Student: The target is a putative transcriptional regulator from Synechococcus sp. PCC 7502, with this sequence: MVTSHQSAKLIKELRYRLGMTQEQFAVQLGVTVSAVNRWENGKVQPSPLALRAMEYLANKDHAMADA

The starting minibinder is: MSEAEEIFRKLKRIYKAFVKQNSDPQLRFAVLQLLIIGDRVIRGEPISEVRRQIKAFYEQYKDKLPENIRKAIEELIAEL

The two are predicted to dock like this:
Amino acid sequence: MVTSHQSAKLIKELRYRLGMTQEQFAVQLGVTVSAVNRWENGKVQPSPLALRAMEYLANKDHAMADA
Amino acid sequence: MSEAEEIFRKLKRIYKAFVKQNSDPQLRFAVLQLLIIGDRVIRGEPISEVRRQIKAFYEQYKDKLPENIRKAIEELIAEL
């Protein structure tokens, strides 16, 4: 099972690798900065929709765009 | 191709194979760690640390991964 704490570390690292501030990340995902902050502090697990949006951003930036 | 680029390419291949056969958003997001680990090696993280990270991922998720994905990760770890 993926916990909110495990997601928090991964989300923060993803944001850093994308070169984004919390505000920029929130804009890209269509959420509030407060939501991003809560995810990164392990306070709440992102929704399935948010997880898919983050997956899309990761793939667009690094792997799928090259293929 | 550098050793780092080869490791990243293998991690990408494993990730892509996994997402082709799995639609669970929670598990797909967890497996995304393989791309992040690949990015770390490209950015210069020592291979010994990257191997440790891949092993940690494997131990945490092996019971949730399809056999072909588990075996691919095991083979990569053995090569490092």

Tutor: Every structure here, and every gain, loss or tie in binding, is a computational estimate rather than a measurement.

Student: True or false: the Gln33→Thr + Arg40→Gln variant is predicted to bind about as well as its parent, the starting design.

Tutor: False, it is predicted to bind worse. Both positions lie on the binder's second helix. Gln33 rests against target Leu10, which the shorter threonine hardly reaches. Arg40 forms a salt bridge with target Glu13, though it also sits near the like-charged Arg17, and glutamine only grazes them. Either loss could be responsible.

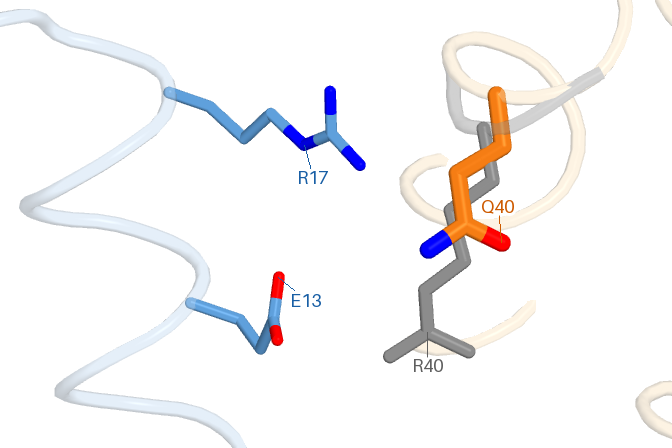
Arg40→Gln beside target Glu13 and Arg17, with the old side chain in gray, the new one in orange and target residues in blue. Each close-up shows one of several predicted models, with close polar atoms joined by dashes; the text follows the consensus of the predictions, so the two can differ.

Student: Does Phe29→Met do anything to predicted binding?

Tutor: Yes, it weakens it greatly. Phe29, on the same helix, lies against a hydrophobic patch of target Leu10, Ile11, Leu51 and Met54. The variant has no reliable bound structure, suggesting that flexible methionine is a poor substitute for a broad, rigid ring.

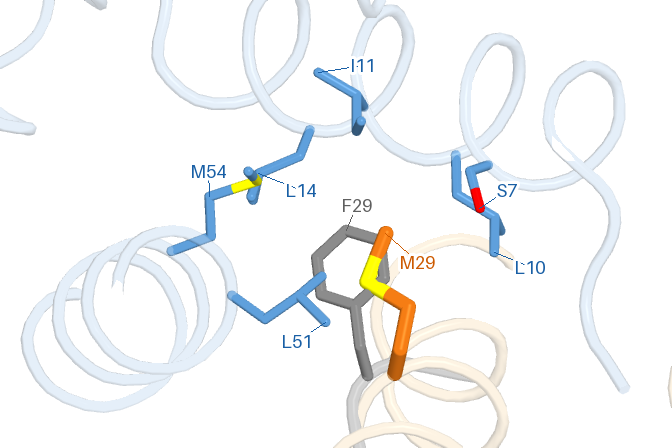
Phe29→Met with target Leu10, Ile11, Leu51 and Met54.

Student: Is Gln33→Lys predicted to strengthen or weaken binding?

Tutor: To strengthen it. Lysine keeps the contact with target Leu10 and adds a salt bridge to Glu13, so its long carbon chain and charged tip probably both suit the spot. Elsewhere, binder Lys12 gains a salt bridge to target Asp66. This variant becomes the parent.

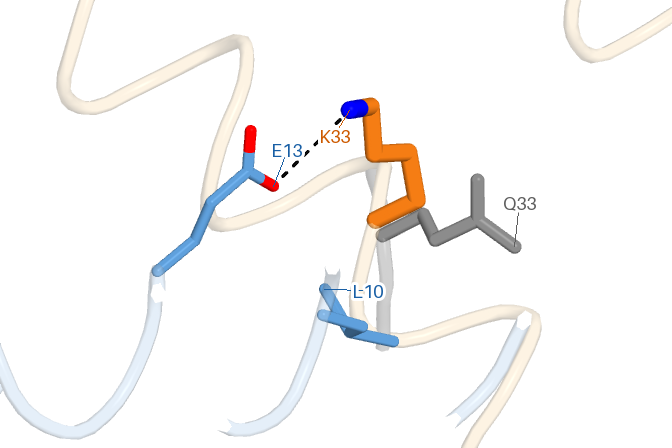
Gln33→Lys with target Leu10 and Glu13.

Student: Does Phe29→Met + Lys33→Glu + Ile36→Thr make a better or a worse binder?

Tutor: A worse one, by prediction. The binder shifts on the target. Met29 trades target Ile11 and Met54 for Val2 and Ser7, Glu33 cannot pair with the equally negative Glu13, and Thr36 loses isoleucine's contact with Leu14. New contacts from the first helix apparently don't compensate, and the blame can't be assigned to one mutation.

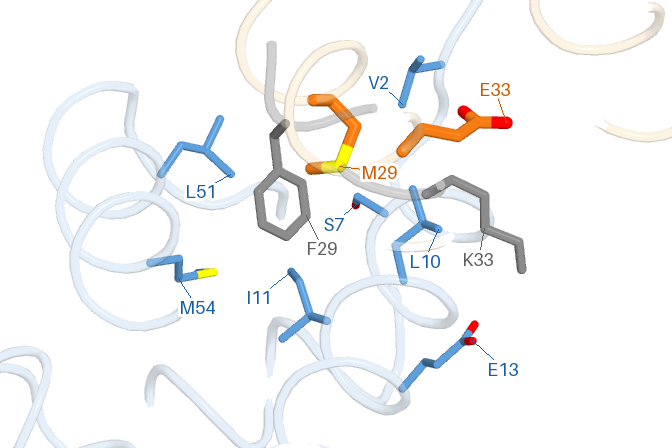
Phe29→Met and Lys33→Glu with target Val2, Ser7, Leu10, Ile11, Glu13, Leu51 and Met54.

Student: Does Asp39→Val loosen or tighten the modelled grip?

Tutor: It loosens it sharply, leaving no dependable placement on the target. In this parent, Asp39 on the second helix is the acidic partner of target Arg17. Valine would leave that positive charge unanswered, with the binder's own arginines nearby, which may explain the drop.

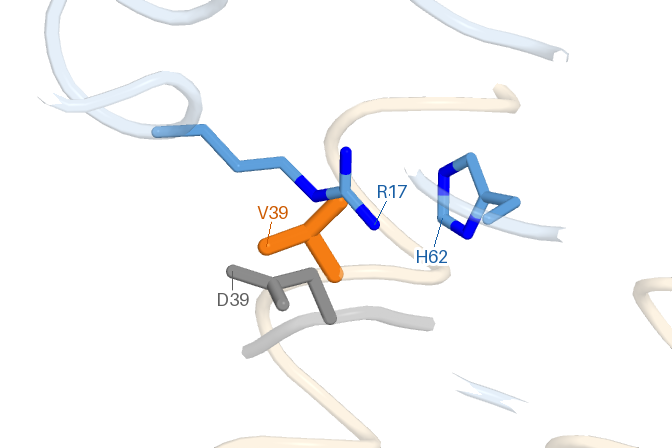
Asp39→Val, laid onto the parent's pose, with target Arg17 and His62.

Student: True or false: Ala30→Ser + Ile36→Phe + Arg40→Asp leaves predicted binding about equal.

Tutor: False, the variant is predicted to bind better, and it becomes the parent. Phe36 keeps isoleucine's contacts with target Leu10, Glu13 and Leu14, extends to Arg17, and hydrogen-bonds to that arginine through its backbone. Asp40 takes over the Arg17 salt bridge, while Asp39 now hydrogen-bonds to target His62. Ser30, like the alanine, scarcely meets the target. More packing and better charge matching are plausible causes, but they arrive together.

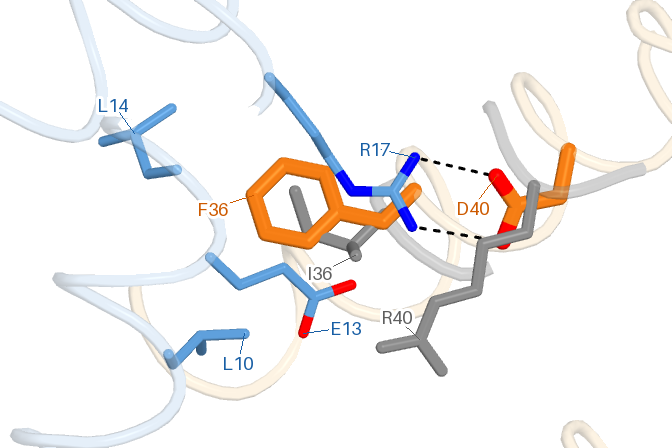
Ile36→Phe and Arg40→Asp with target Leu10, Glu13, Leu14 and Arg17.

Student: Does Phe36→Tyr have any effect?

Tutor: Yes, predicted binding weakens. Tyrosine retains target Glu13, Leu14 and Arg17 but loses Leu10. Its hydroxyl gains no hydrogen bond and may keep the ring from settling against that leucine.

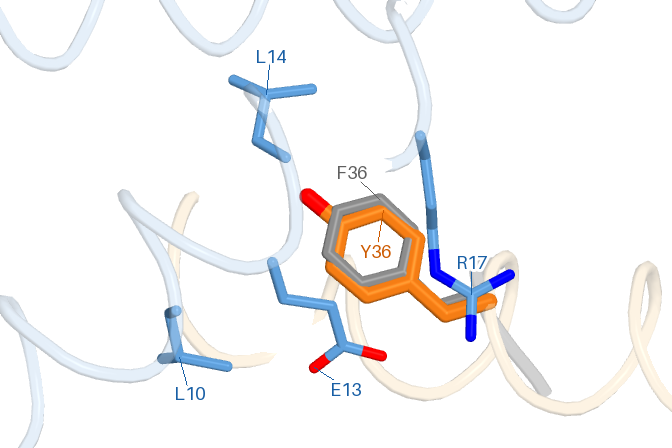
Phe36→Tyr with target Leu10, Glu13, Leu14 and Arg17.

Student: Is Arg28→Lys expected to strengthen or weaken binding?

Tutor: To weaken it. Arg28, on the second helix, lies against target Glu55 and forms a salt bridge with it. Lysine does the same, so the contacts don't explain the loss. Arginine's broad, flat tip may simply engage a carboxylate better.

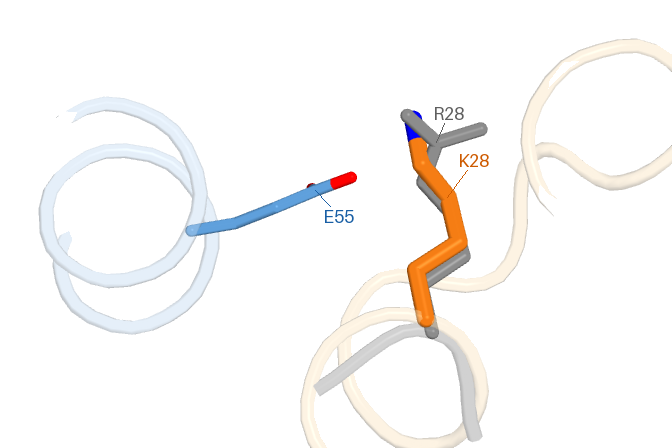
Arg28→Lys with target Glu55.

Student: Is Lys33→Gln + Val41→Ala + Val50→Ile a better or a worse binder?

Tutor: Neither; it is computed to be comparable, and the parent stays. Binder positions 41 and 50 make no lasting contact with the target. Gln33 still rests on target Leu10 and gives up the Glu13 salt bridge, but also removes a positive charge near Arg17. Meanwhile binder Asp39 switches from His62 back to Arg17. These effects may cancel.

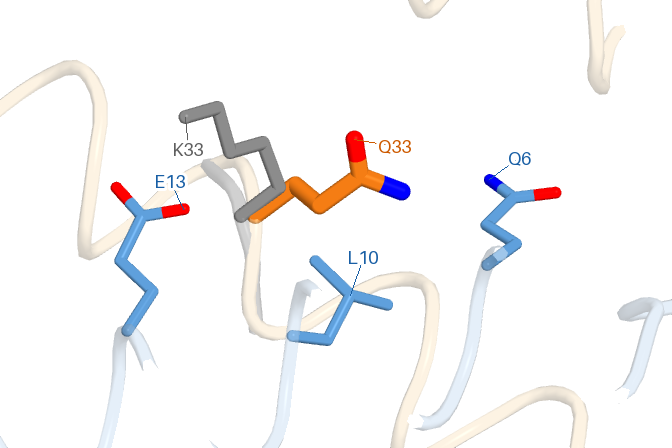
Lys33→Gln with target Gln6, Leu10 and Glu13.

Student: Does Leu27→Met loosen or tighten the grip?

Tutor: It tightens it in the prediction, giving a new parent. Leu27, early in the second helix, has no consistent target contact, and methionine just brushes target Val2. Binder Lys33 also no longer sits close to target Arg17. These small differences don't clearly account for the gain.

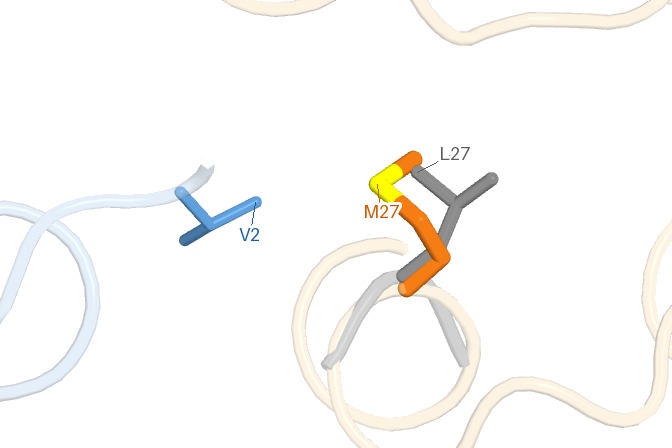
Leu27→Met with target Val2.

Student: True or false: Tyr15→Phe and the parent are predicted to bind about equally.

Tutor: False, the variant is predicted to bind worse. Tyr15 reaches from the binder's first helix to hydrogen-bond with target Asn59. Phenylalanine still touches Asn59 but lacks the hydroxyl, so that bond probably matters.

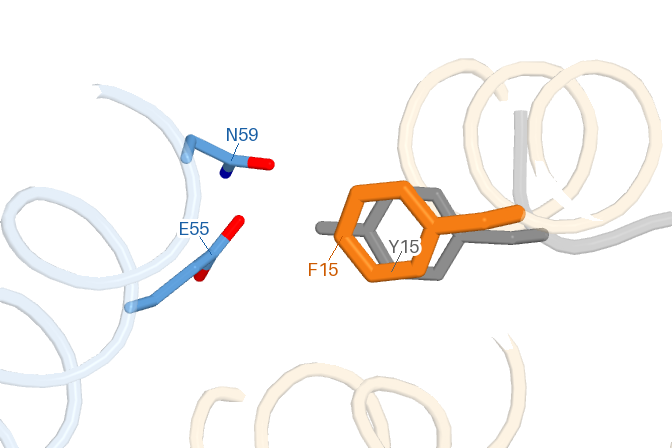
Tyr15→Phe with target Glu55 and Asn59.

Student: Does Lys12→Thr + Phe36→Gln + Lys64→Ile change anything?

Tutor: Yes, predicted binding falls a long way. Gln36 holds on to target Arg17 but loses Leu10, Glu13 and Leu14. In a binder loop, Ile64 gives up most of lysine's contact with target Met1 and Val2. Thr12, on the first helix, gains a hydrogen bond to target His62. I suspect the missing ring most, though it isn't isolated here.

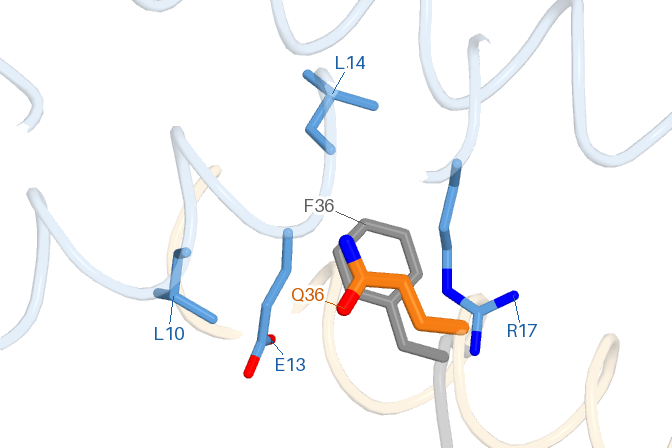
Phe36→Gln with target Leu10, Glu13, Leu14 and Arg17.

Student: Is Pro25→Phe predicted to strengthen or weaken binding?

Tutor: To weaken it, by a wide margin. Pro25, at the start of the second helix, nestles against target Pro48, Leu51 and Arg52. Phenylalanine loses Pro48 and Leu51 and lies against Arg52 and Glu55, while binder Gln26 loses target Val2. The ring seems too bulky for a niche that suits compact proline.

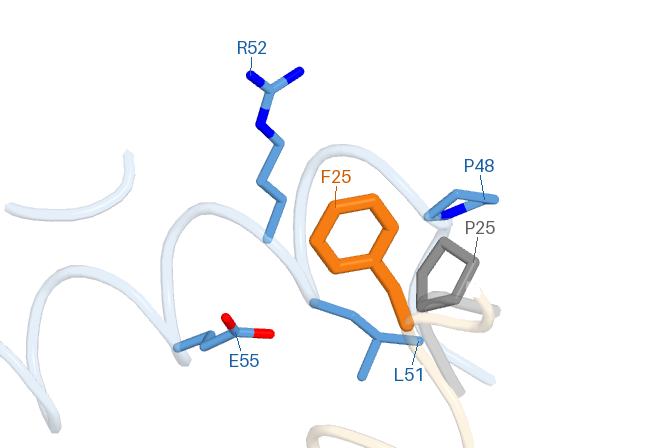
Pro25→Phe with target Pro48, Leu51, Arg52 and Glu55.

Student: Does Arg28→Phe + Phe36→Thr + Gln60→Arg make a better or a worse binder?

Tutor: A far worse one in the prediction, with no trustworthy complex to inspect. Phe28 cannot form the parent's salt bridge to target Glu55, and threonine is much smaller than the ring covering Leu10 and Leu14. Those are likelier causes than changing Gln60, which only skims target Gln6 from the third helix.

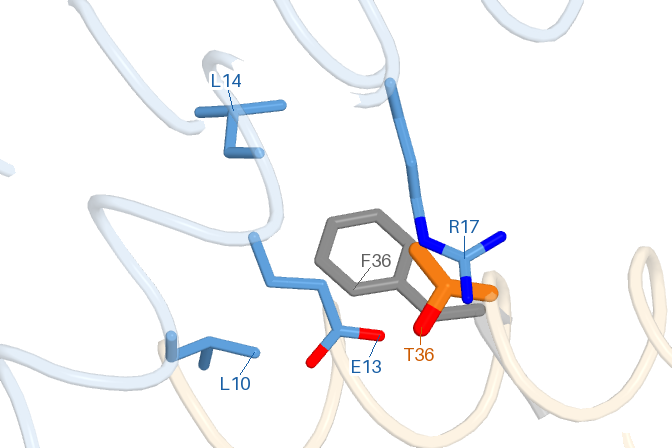
Phe36→Thr, laid onto the parent's pose, with target Leu10, Glu13, Leu14 and Arg17.

Student: Does Pro25→Tyr + Gln26→Phe + Phe29→Trp loosen or tighten the grip?

Tutor: The modelled grip is much looser, and the binder finds no convincing position. In the parent, Gln26 touches target Val2 and Leu51 and hydrogen-bonds to Ser7 and Gln45, bonds a phenylalanine side chain cannot make. Enlarging Pro25 and Phe29 as well probably overcrowds the area around Leu51.

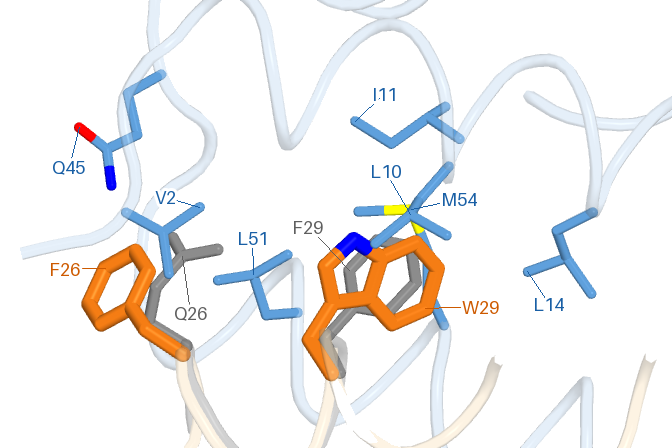
Phe29→Trp and Gln26→Phe with target Val2, Leu10, Ile11, Leu14, Gln45, Leu51 and Met54.

Student: True or false: Phe29→Tyr + Leu32→Ala is predicted to match the parent.

Tutor: False, it is predicted to bind far worse, and its placement is uncertain. Tyrosine would push a hydroxyl into the target's hydrophobic patch, where Phe29 now also touches Leu14. Alanine would shorten the side chain that rests on target Ala58. Either could be costly.

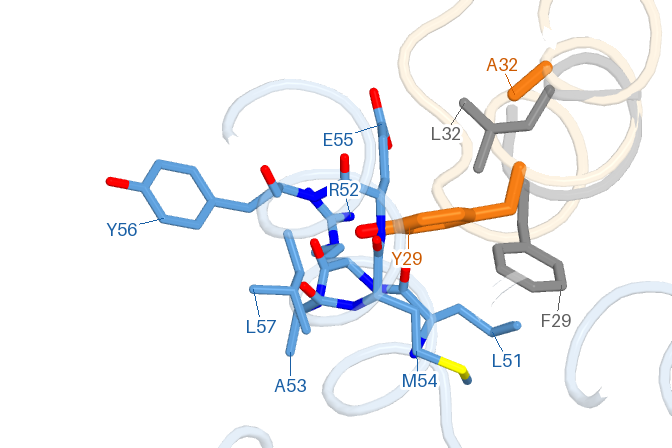
Phe29→Tyr and Leu32→Ala, laid onto the parent's pose, with target residues Leu51 through Leu57.

Student: Does Asp39→Val + Lys64→Gln do anything to binding?

Tutor: Yes, it is predicted to strengthen it, and this variant becomes the parent. Val39 exchanges a hydrogen bond to target His62 for hydrophobic contact with Ala63 and Met64, and binder Phe36 now touches that methionine too. The binder's Gln64 keeps only faint contact with target Met1 and Val2.

Valine at 39 was very damaging earlier, but Asp40 now pairs with target Arg17, which plausibly frees position 39 for packing. The two mutations come together, so valine can't take sole credit.

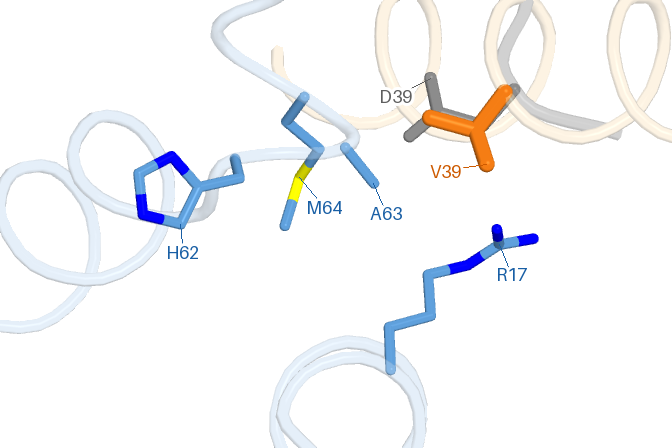
Asp39→Val with target Arg17, His62, Ala63 and Met64.

Student: Is Gln26→Phe + Phe29→Glu predicted to strengthen or weaken binding?

Tutor: To weaken it severely, with no credible bound arrangement. Phe26 cannot keep glutamine's hydrogen bonds to target Ser7 and Gln45, and Glu29 would bury a charge among hydrophobic side chains, which is usually expensive.

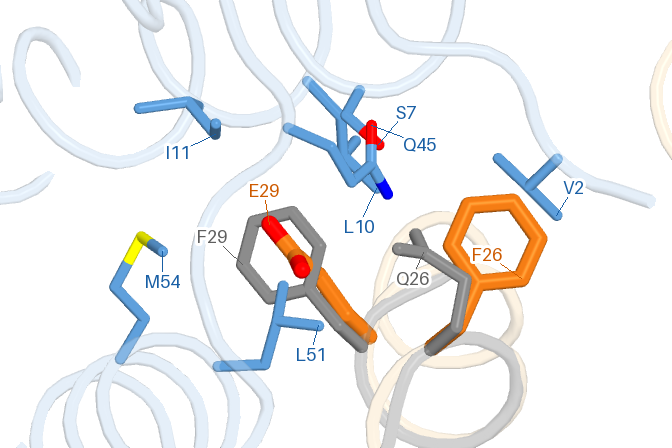
Phe29→Glu and Gln26→Phe, laid onto the parent's pose, with target Val2, Ser7, Leu10, Ile11, Gln45, Leu51 and Met54.

Student: Which design comes out best overall?

Tutor: The one carrying Leu27→Met + Ala30→Ser + Gln33→Lys + Ile36→Phe + Asp39→Val + Arg40→Asp + Lys64→Gln. It is predicted to bind far better than the starting design, with a confidently modelled interface.

Its sequence is: MSEAEEIFRKLKRIYKAFVKQNSDPQMRFSVLKLLFIGVDVIRGEPISEVRRQIKAFYEQYKDQLPENIRKAIEELIAEL

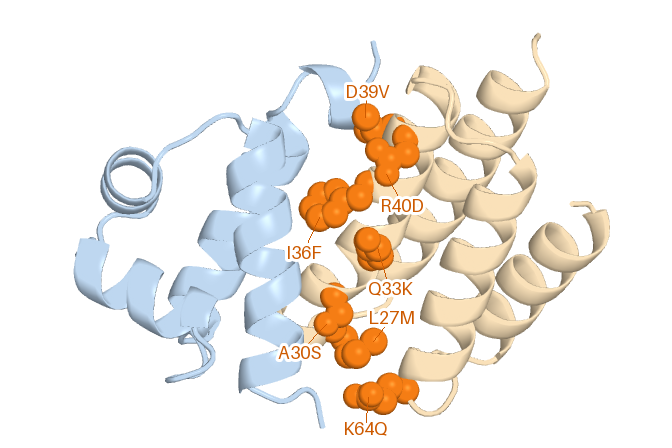
The whole final complex, with the target in pale blue, the binder in pale orange and side chains that differ from the start as orange spheres.

Student: So what does this target want from a binder?

Tutor: The predictions favor a hydrophobic face on the second helix, edged with matched polar groups. Phe29 covers target Leu10, Ile11, Leu14, Leu51 and Met54, and Phe36 spans from Leu10 to Arg17 and Met64. Compact Pro25 fits by target Pro48, and Leu32 rests on Ala58.

Around that face, they favor binder Arg28 for target Glu55, Tyr15 for Asn59, and Gln26 for Ser7 and Gln45, though Gln26 and Leu32 are never changed alone. Position 33 suits a long side chain over target Leu10, with lysine's charge helpful early and apparently dispensable later. Met27 is favored for unclear reasons. Target Arg17 appears to need an acidic partner, and with Asp40 supplying one, position 39 can be hydrophobic.

The predictions argue against replacing either phenylalanine, putting bulk at 25, or stripping the acid from beside target Arg17. Even the conservative swaps to tyrosine at 36, lysine at 28 and phenylalanine at 15 lower predicted binding.